User: The target is large ribosomal subunit protein uL14c: MIQPQSFLNVADNTGARKLMCIRVLNSSRKQTASLGDIILGVVKEAIPNMSVKKSEIVRAVIIRTSKSTRRAKHGGMSIRFDENAAVLINKEGLPRGTRIFGPVARELRDKHFLKILSLASEVV

The starting antibody Fv, numbered sequentially along each chain, is: VH: QVQLVQSGAEVKKPGASVKVSCKASGYNFTDGQMHWVRQAPGQGLEWMGRIIPYYGGTKYAPRLQDRVTMTRDTSTSTVYMELSSLRSEDTAVYYCARDDHLTFTFYWGQGTTVTVSS VL: DVVMTQSPLSLPVTLGQPASISCKSSQSVDAPFGKSYLHWFQQRPGQSPRRLIYKASNRASGVPDRFSGSGSGTDFTLKISRVEAEDVGVYYCMQVLFDPVTFGQGTRLEIK

Predicted complex (target, then binder):
């Protein structure tokens, strides 16, 4: 689960490499975020001379988590990944990049991130 | 089996507009993105812009952004590029190109020659 | 935007001899997983560009094995081990990692 001060890899081509979670944006009762949740984060590492800058405050959606996520539709089966990863989005929920690296969790379809899914090579 | 078939050659007068079509087949049209690239006679490749067919999001080259419009029709798997206020320097071959969402390589259309002459 | 710089811009070559084309990017085009998103295209006279090498070193389908690509980061090379008459044309490198995609200026290969 992702919480304030958690670090995530950025899995898009915006130029951001790493971000730190500041706040969970669409969790009503919890201070933690899981697959398909939106966070506010600060860019901790970025490629120089790109549109996204180090220290920029960004919105991101979680596409992978290293801790298990229970899938209630599958009898309590769980999924986990090798990393925490997110994709940067704008205020309308559209991806800021044009490439998405690595698999995207199926939970994003259920949460209607279909534009992100259209850029993904694999949905697991 | 990816095919991009473009509309035929056009001759236009300065100040007119041209709309070039690019019909795609052999893949899921809404995956990835479609680019437009032009090449003036004897010159290199000039990126004009791209469209993401899934939602219609566009980005245009700054030199062209006030004259170019890209649209798509998902029911016909077709992308359109319209260039307005044509000048003689817009004489070029116009290519559509699909990037493959797995390898990101380009599959090129056959090209559409647009001639702008007074 | 990522600037792609090719050298040489004109490359006269004797039939049967090797040729080498350099492409340099203004910043790394390596993805986080170590793959270089740098492609090479061949454009024969009067034709559209056609795929030659993708992701720095992979030959596209139907490309003869005399063509090879190498490099990573910012420095890339296309090599032709033995130039044949049908290799005449313009060769372009292109990065596709960052938006917008960007091209080198082209290298015109000619038989001398």
């Amino acid at each position: 689960m992702i919480q304030p001060q958690s670090f995530l890899n950025v899995a898009d081509n915006t130029g951001a490499r790493k971000l730190m979670c500041i706040r969970v944006l669409n969790s009503s009762r919890k201070q933690t975020a899981s697959l398909g949740d939106i966070i506010l984060g600060v860019v901790k590492e970025a490629i120089p001379n790109m549109s996204v800058k180090k220290s920029e405050i960004v919105r991101a959606v979680i596409i992978r988590t290293s801790k298990s996520t229970r899938r209630a539709k599958h009898g309590g089966m769980s999924i986990r990944f090798d990393e925490n990863a997110a994709v940067l989005i704008n205020k309308e929920g559209l991806p800021r990049g044009t490439r998405i690296f690595g698999p995207v969790a199926r939970e994003l379809r259920d949460k209607h991130f279909l534009k992100i899914l259209s850029l993904a090579s694999e949905v697991v | 089996q990816v095919q991009l078939v473009q509309s035929g050659a056009e001759v236009k007068k300065p100040g007119a507009s041209v709309k070039v079509s690019c019909k795609a087949s052999g893949y899921n049209f809404t995956d990835g993105q479609m680019h437009w690239v032009r090449q003036a006679p004897g010159q290199g490749l000039e990126w004009m812009g791209r469209i993401i067919p899934y939602y219609g999001g566009t980005k245009y080259a700054p030199r062209l952004q006030d004259r170019v419009t890209m649209t798509r029709d998902t029911s016909t798997s077709t992308v359109y590029m319209e260039l307005s206020s044509l000048r003689s320097e817009d004489t070029a071959v116009y290519y559509c190109a699909r990037d493959d969402h797995l390898t990101f390589t380009f599959y090129w259309g056959q090209g559409t020659t647009v001639t702008v002459s007074s | 935007d990522v600037v792609m710089t090719q050298s040489p811009l004109s490359l006269p070559v004797t039939l049967g001899q090797p040729a080498s084309i350099s492409c340099k990017s203004s910043q790394s085009v390596d993805a986080p997983f170590g793959k270089s998103y740098l492609h090479w295209f061949q454009q024969r006279p009067g034709q559209s560009p056609r795929r030659l090498i993708y992701k720095a070193s992979n030959r596209a389908s139907g490309v003869p094995d005399r063509f090879s690509g190498s490099g990573s980061g910012t420095d890339f090379t296309l090599k032709i081990s033995r130039v044949e008459a049908e290799d005449v044309g313009v060769y372009y490198c292109m990065q596709v990692l960052f938006d917008p995609v960007t091209f080198g200026q082209g290298t015109r290969l000619e038989i001398k």

All structures and binding effects here come from computation, not measurement.

The first candidate is VL D99Y, in CDR-L3, where the aspartate rests against target T98. Is it a weaker or stronger partner for the target?

Model: Much weaker, the prediction suggests. No reliable binding arrangement emerges, so the cause is uncertain: lost charge, added bulk or both. The starting design remains the parent sequence.

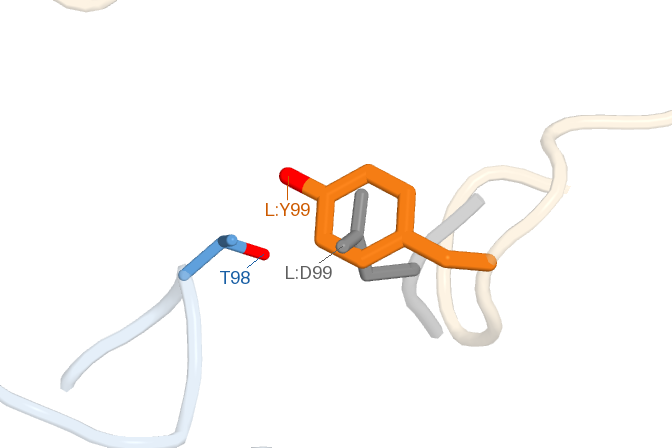
VL D99Y, overlaid on the parent's pose near target T98, with the old side chain gray, the new one orange and target residues blue. In every panel, a dashed line is a polar contact in that particular model; some don't hold up in repeat predictions, and the text doesn't count them.

User: VH N28, in CDR-H1, has no stable contact with the target. Would N28D disrupt binding?

Model: Yes, predicted binding is severely disrupted, and the Fv cannot be placed with confidence. The contacts do not explain this.

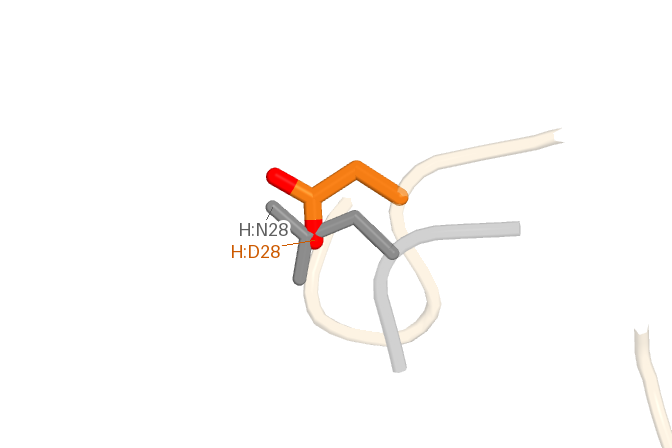
VH N28D, with no target residue near enough to show.

User: I'm thinking about VH Y54D. This CDR-H2 tyrosine lies against target helix residues L114, K115 and S118. Worth it?

Model: Probably not; binding is predicted to fall sharply. No dependable pose emerges. A short, charged aspartate presumably cannot cover the helix as the ring does.

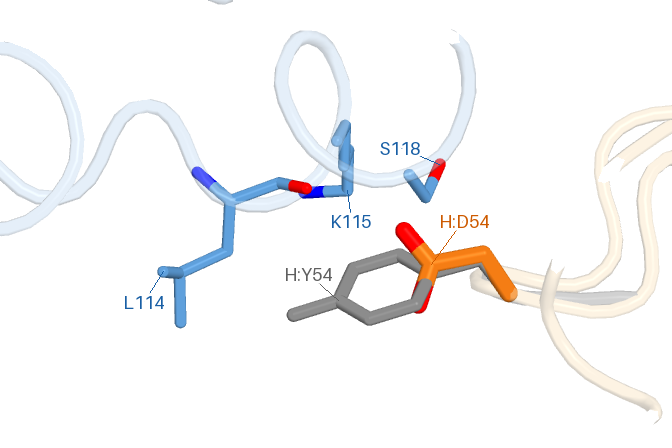
VH Y54D, overlaid on the parent's pose beside target L114, K115 and S118.

User: VL L97, in CDR-L3, touches target F101 and makes a backbone hydrogen bond to target N13. Is L97N a weaker or stronger partner?

Model: Far weaker, by prediction, with no clear pose. Asparagine could make the same backbone bond, so the likelier problem is losing a nonpolar partner for the target's ring.

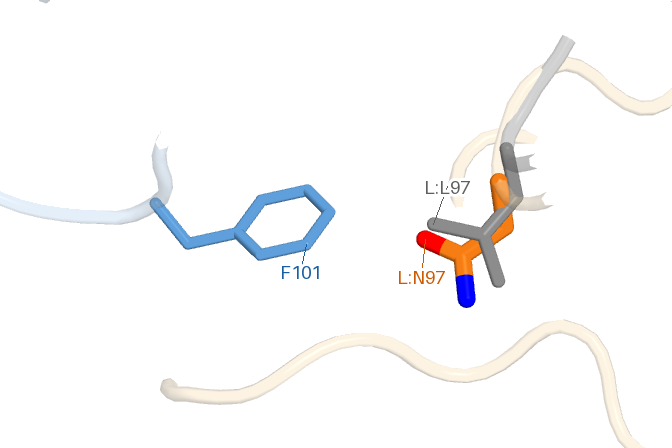
VL L97N beside target F101.

User: Back to VL D99, against target T98. Would D99N disrupt binding?

Model: Yes, modelled binding drops steeply, and the pose is uncertain. Asparagine is about the size of aspartate, so this result and D99Y together suggest that the negative charge matters.

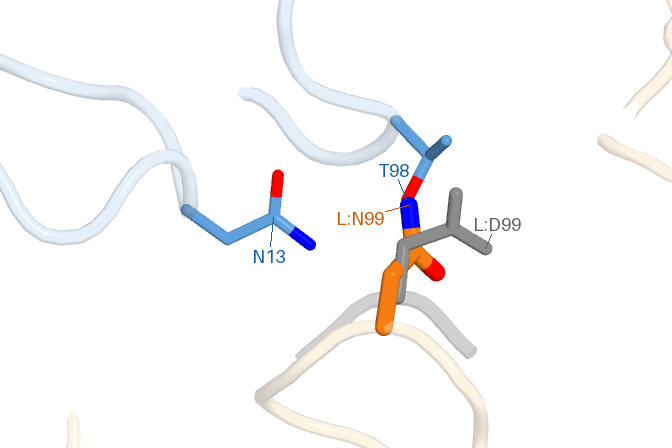
VL D99N with target N13 and T98.

User: VL A31, in CDR-L1, sits against target F101. Is A31D worth making?

Model: Probably, yes. A gain in binding is predicted. The aspartate still touches target F101, while VH F104 loses its contact with that ring, so the contacts offer no clear explanation. VL A31D joins the parent sequence.

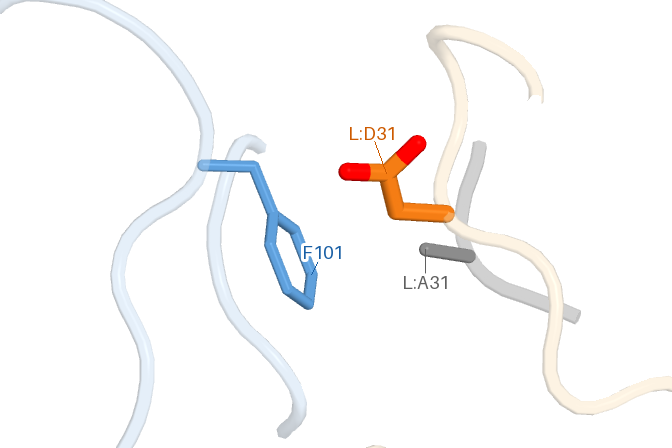
VL A31D next to target F101.

User: In the same loop, VL F33 touches target F101 and G102. Does F33Y make a weaker or stronger partner?

Model: Stronger, according to the prediction. Tyrosine stays against target F101, also leans on E83, and hydrogen bonds to R64 and E83. Its hydroxyl probably adds a polar anchor while the ring preserves the packing. VL F33Y is carried forward.

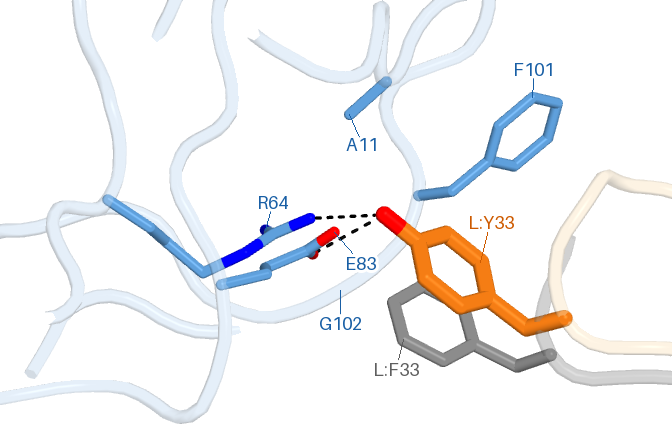
VL F33Y among target A11, R64, E83, F101 and G102.

User: VH I52, in CDR-H2, rests on target L119. Would I52L disrupt binding?

Model: No, predicted binding looks undisturbed. Leucine only grazes target L119, but a similarly sized hydrophobic side chain seems sufficient. The parent sequence keeps isoleucine.

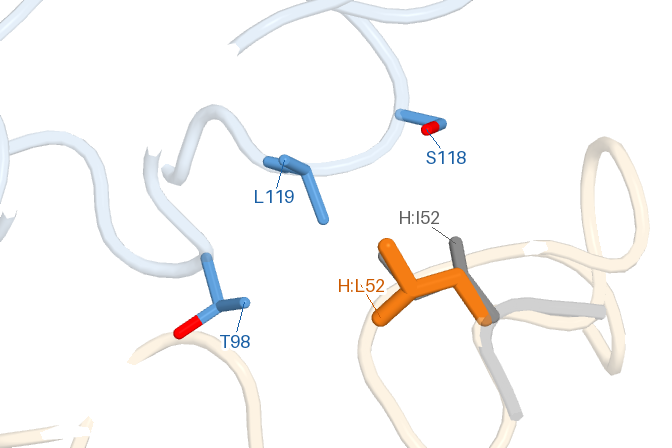
VH I52L with target T98, S118 and L119.

User: Nearby, VH Y55 contacts target L94 and K115. Is Y55F worth it?

Model: Probably not; binding is predicted to fall. Phenylalanine keeps the contact with target K115 but loses L94. The hydroxyl may help the side chain span both.

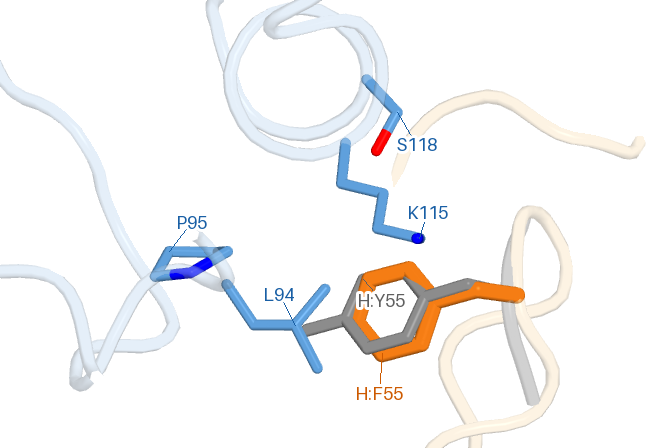
VH Y55F with target L94, P95, K115 and S118.

User: VH Y54K replaces the ring lying on target L114, K115 and S118. Is this candidate weaker or stronger?

Model: Weaker, as modelled. Lysine retains only target S118. VH G32 loses its backbone hydrogen bond with that serine, and VH Y55 loses target L94. New contacts with target T98, packing from VH R50 and a hydrogen bond from VL D99, apparently do not compensate. As with Y54D, the helix seems to favor a broad ring.

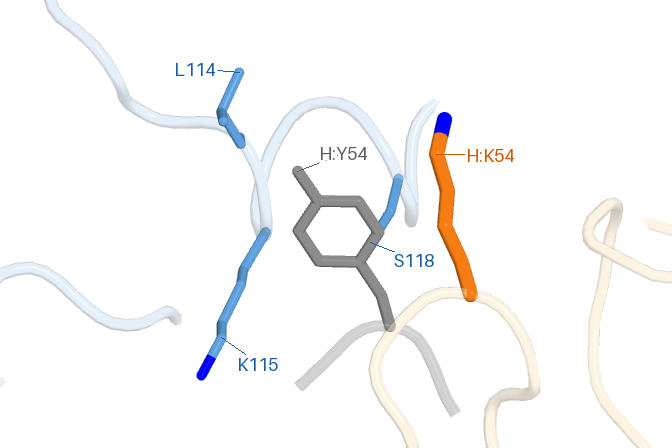
VH Y54K beside target L114, K115 and S118.

User: Would VH Y55R, replacing the tyrosine against target L94 and K115, disrupt binding?

Model: Yes, a large loss is predicted. Arginine keeps target L94 but not K115, and both VH G32 and VH Y54 lose their contacts with target S118. Removing the ring and placing a positive charge near target K115 may explain why this costs more than Y55F.

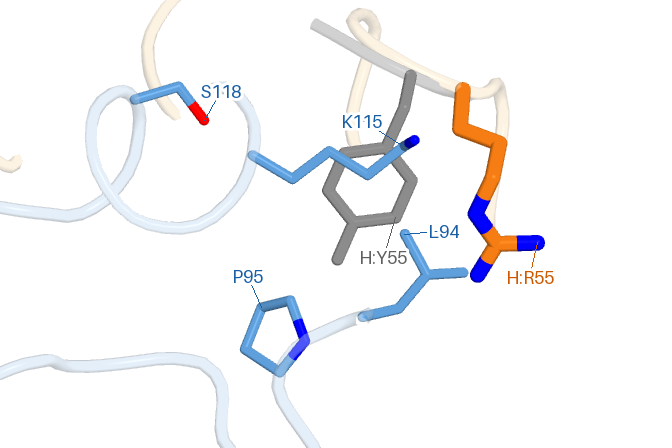
VH Y55R near target L94, P95, K115 and S118.

User: VL Y33 hydrogen bonds to target R64 and E83 and lies against E83 and F101. Is Y33V worthwhile?

Model: Probably not; binding is expected to fall a long way. Valine makes no lasting target contact. It likely lacks the reach of either aromatic residue, and it has no hydroxyl for those hydrogen bonds.

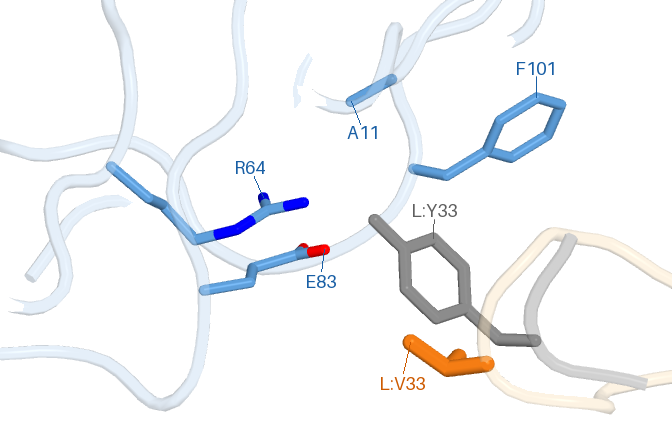
VL Y33V with target A11, R64, E83 and F101.

User: Returning to VH I52, on target L119, is I52N a weaker or stronger partner?

Model: Weaker, the prediction indicates. Asparagine only brushes target K115 and L119, and the backbone bond between VH G32 and target S118 disappears. Since leucine is tolerated with little contact, hydrophobic character here may help support the surrounding loops.

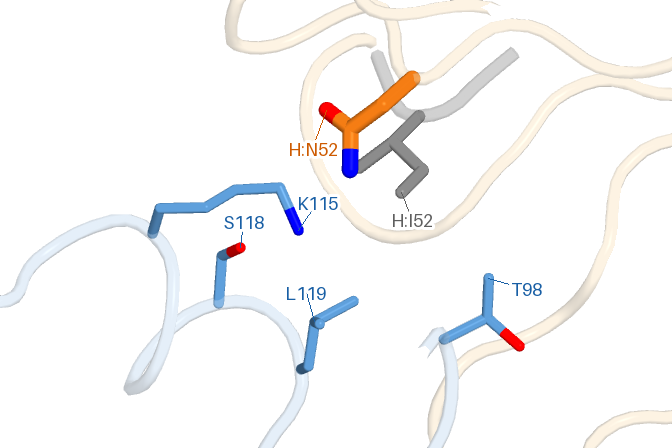
VH I52N among target T98, K115, S118 and L119.

User: VL F98, in CDR-L3, nestles against target I47 and M50. Would F98E disrupt binding?

Model: Yes, computed binding is badly disrupted, leaving no trustworthy pose. Glutamate is probably a poor match for two nonpolar side chains, which cannot repay the cost of stripping water from its charge.

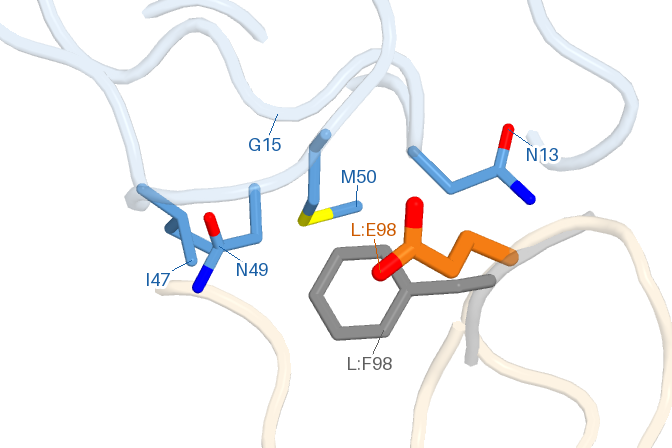
VL F98E with target N13, G15, I47, N49 and M50.

User: I'm considering VH L102K, in CDR-H3, where leucine touches target S121. Worth it?

Model: Probably, yes. Binding is predicted to improve. Lysine keeps the contact with target S121, and VH Y55 gains one with target P95. A flexible chain with a charged tip may suit this polar spot, though the contacts do not settle the reason. The mutation enters the parent sequence.

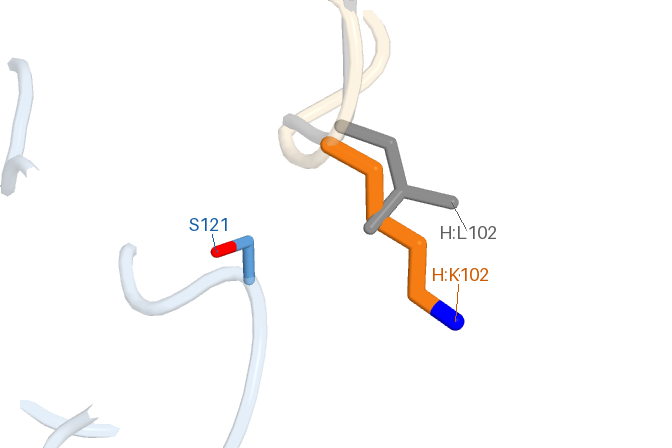
VH L102K beside target S121.

User: VH D99, also in CDR-H3, forms a salt bridge with target R99. Is VH D99N weaker or stronger?

Model: Much weaker, as predicted. The salt bridge gives way to a hydrogen bond. VH G32 also loses its backbone bond to target S118, and VH Y55 loses target L94 and P95. The charge pair probably helps seat the heavy chain as a whole.

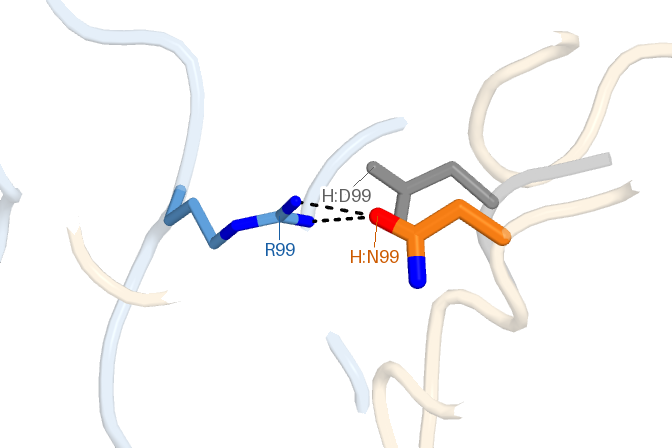
VH D99N with target R99.

User: VL P32, in CDR-L1, lies against target R17 and F101. Would P32N disrupt binding?

Model: Yes, predicted binding declines. Asparagine still touches target R17 and hydrogen bonds to it and to the backbone of target V10, but it loses F101. VH Y55 also loses target P95. The new bonds apparently do not make up for proline's packing and rigidity.

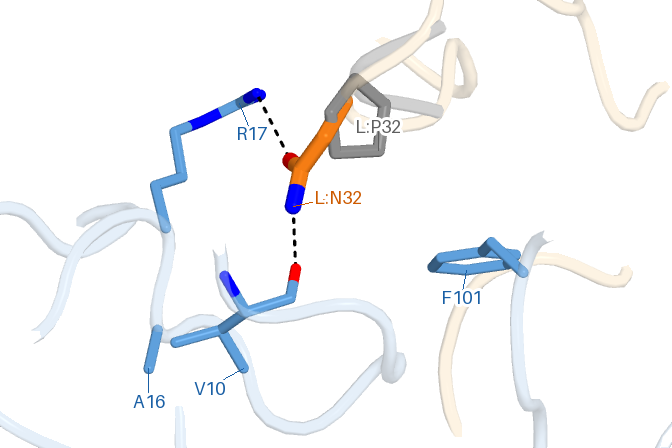
VL P32N among target V10, A16, R17 and F101.

User: Which design comes out best overall?

Model: The one carrying VL A31D + VL F33Y + VH L102K, which is predicted to bind far better than the start and has a confidently modelled interface. Its sequence is: VH: QVQLVQSGAEVKKPGASVKVSCKASGYNFTDGQMHWVRQAPGQGLEWMGRIIPYYGGTKYAPRLQDRVTMTRDTSTSTVYMELSSLRSEDTAVYYCARDDHKTFTFYWGQGTTVTVSS VL: DVVMTQSPLSLPVTLGQPASISCKSSQSVDDPYGKSYLHWFQQRPGQSPRRLIYKASNRASGVPDRFSGSGSGTDFTLKISRVEAEDVGVYYCMQVLFDPVTFGQGTRLEIK

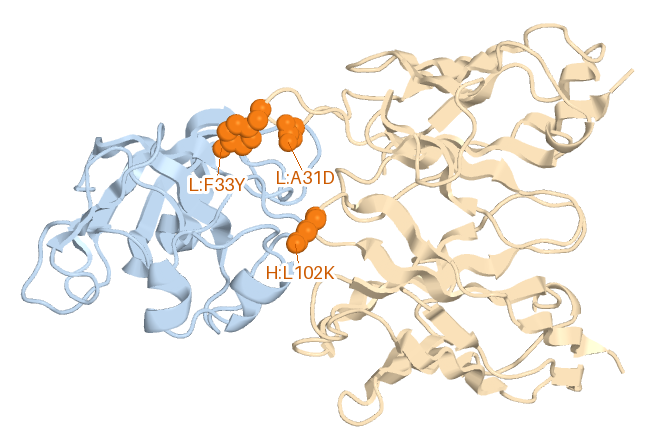
The whole final complex, with the target pale blue, the binder pale orange and side chains that differ from the start shown as orange spheres.

User: What does this target want from a binder?

Model: The predictions favor a firm hold on the target loop containing T98, R99 and F101. That means aspartate at VH 99 for the salt bridge, aspartate at VL 99 beside the threonine, and nonpolar VL P32 and VL L97 against the phenylalanine. Tyrosine is preferred at VL 33, where it combines ring packing with hydrogen bonds to target R64 and E83.

Around that center, they favor aromatic side chains: VH Y54 on the target helix, VH Y55 across target L94, P95 and K115, and VL F98 on target I47 and M50. VH 52 accepts isoleucine or leucine. VL D31 and VH K102 help for less evident reasons.

The changes to avoid, on these predictions, are neutralizing VH D99 or VL D99, replacing the interface rings with small or charged residues, and trading nonpolar contact with target F101 for polar side chains. VH N28D is also disfavored, so a position without steady target contact is not automatically safe to change.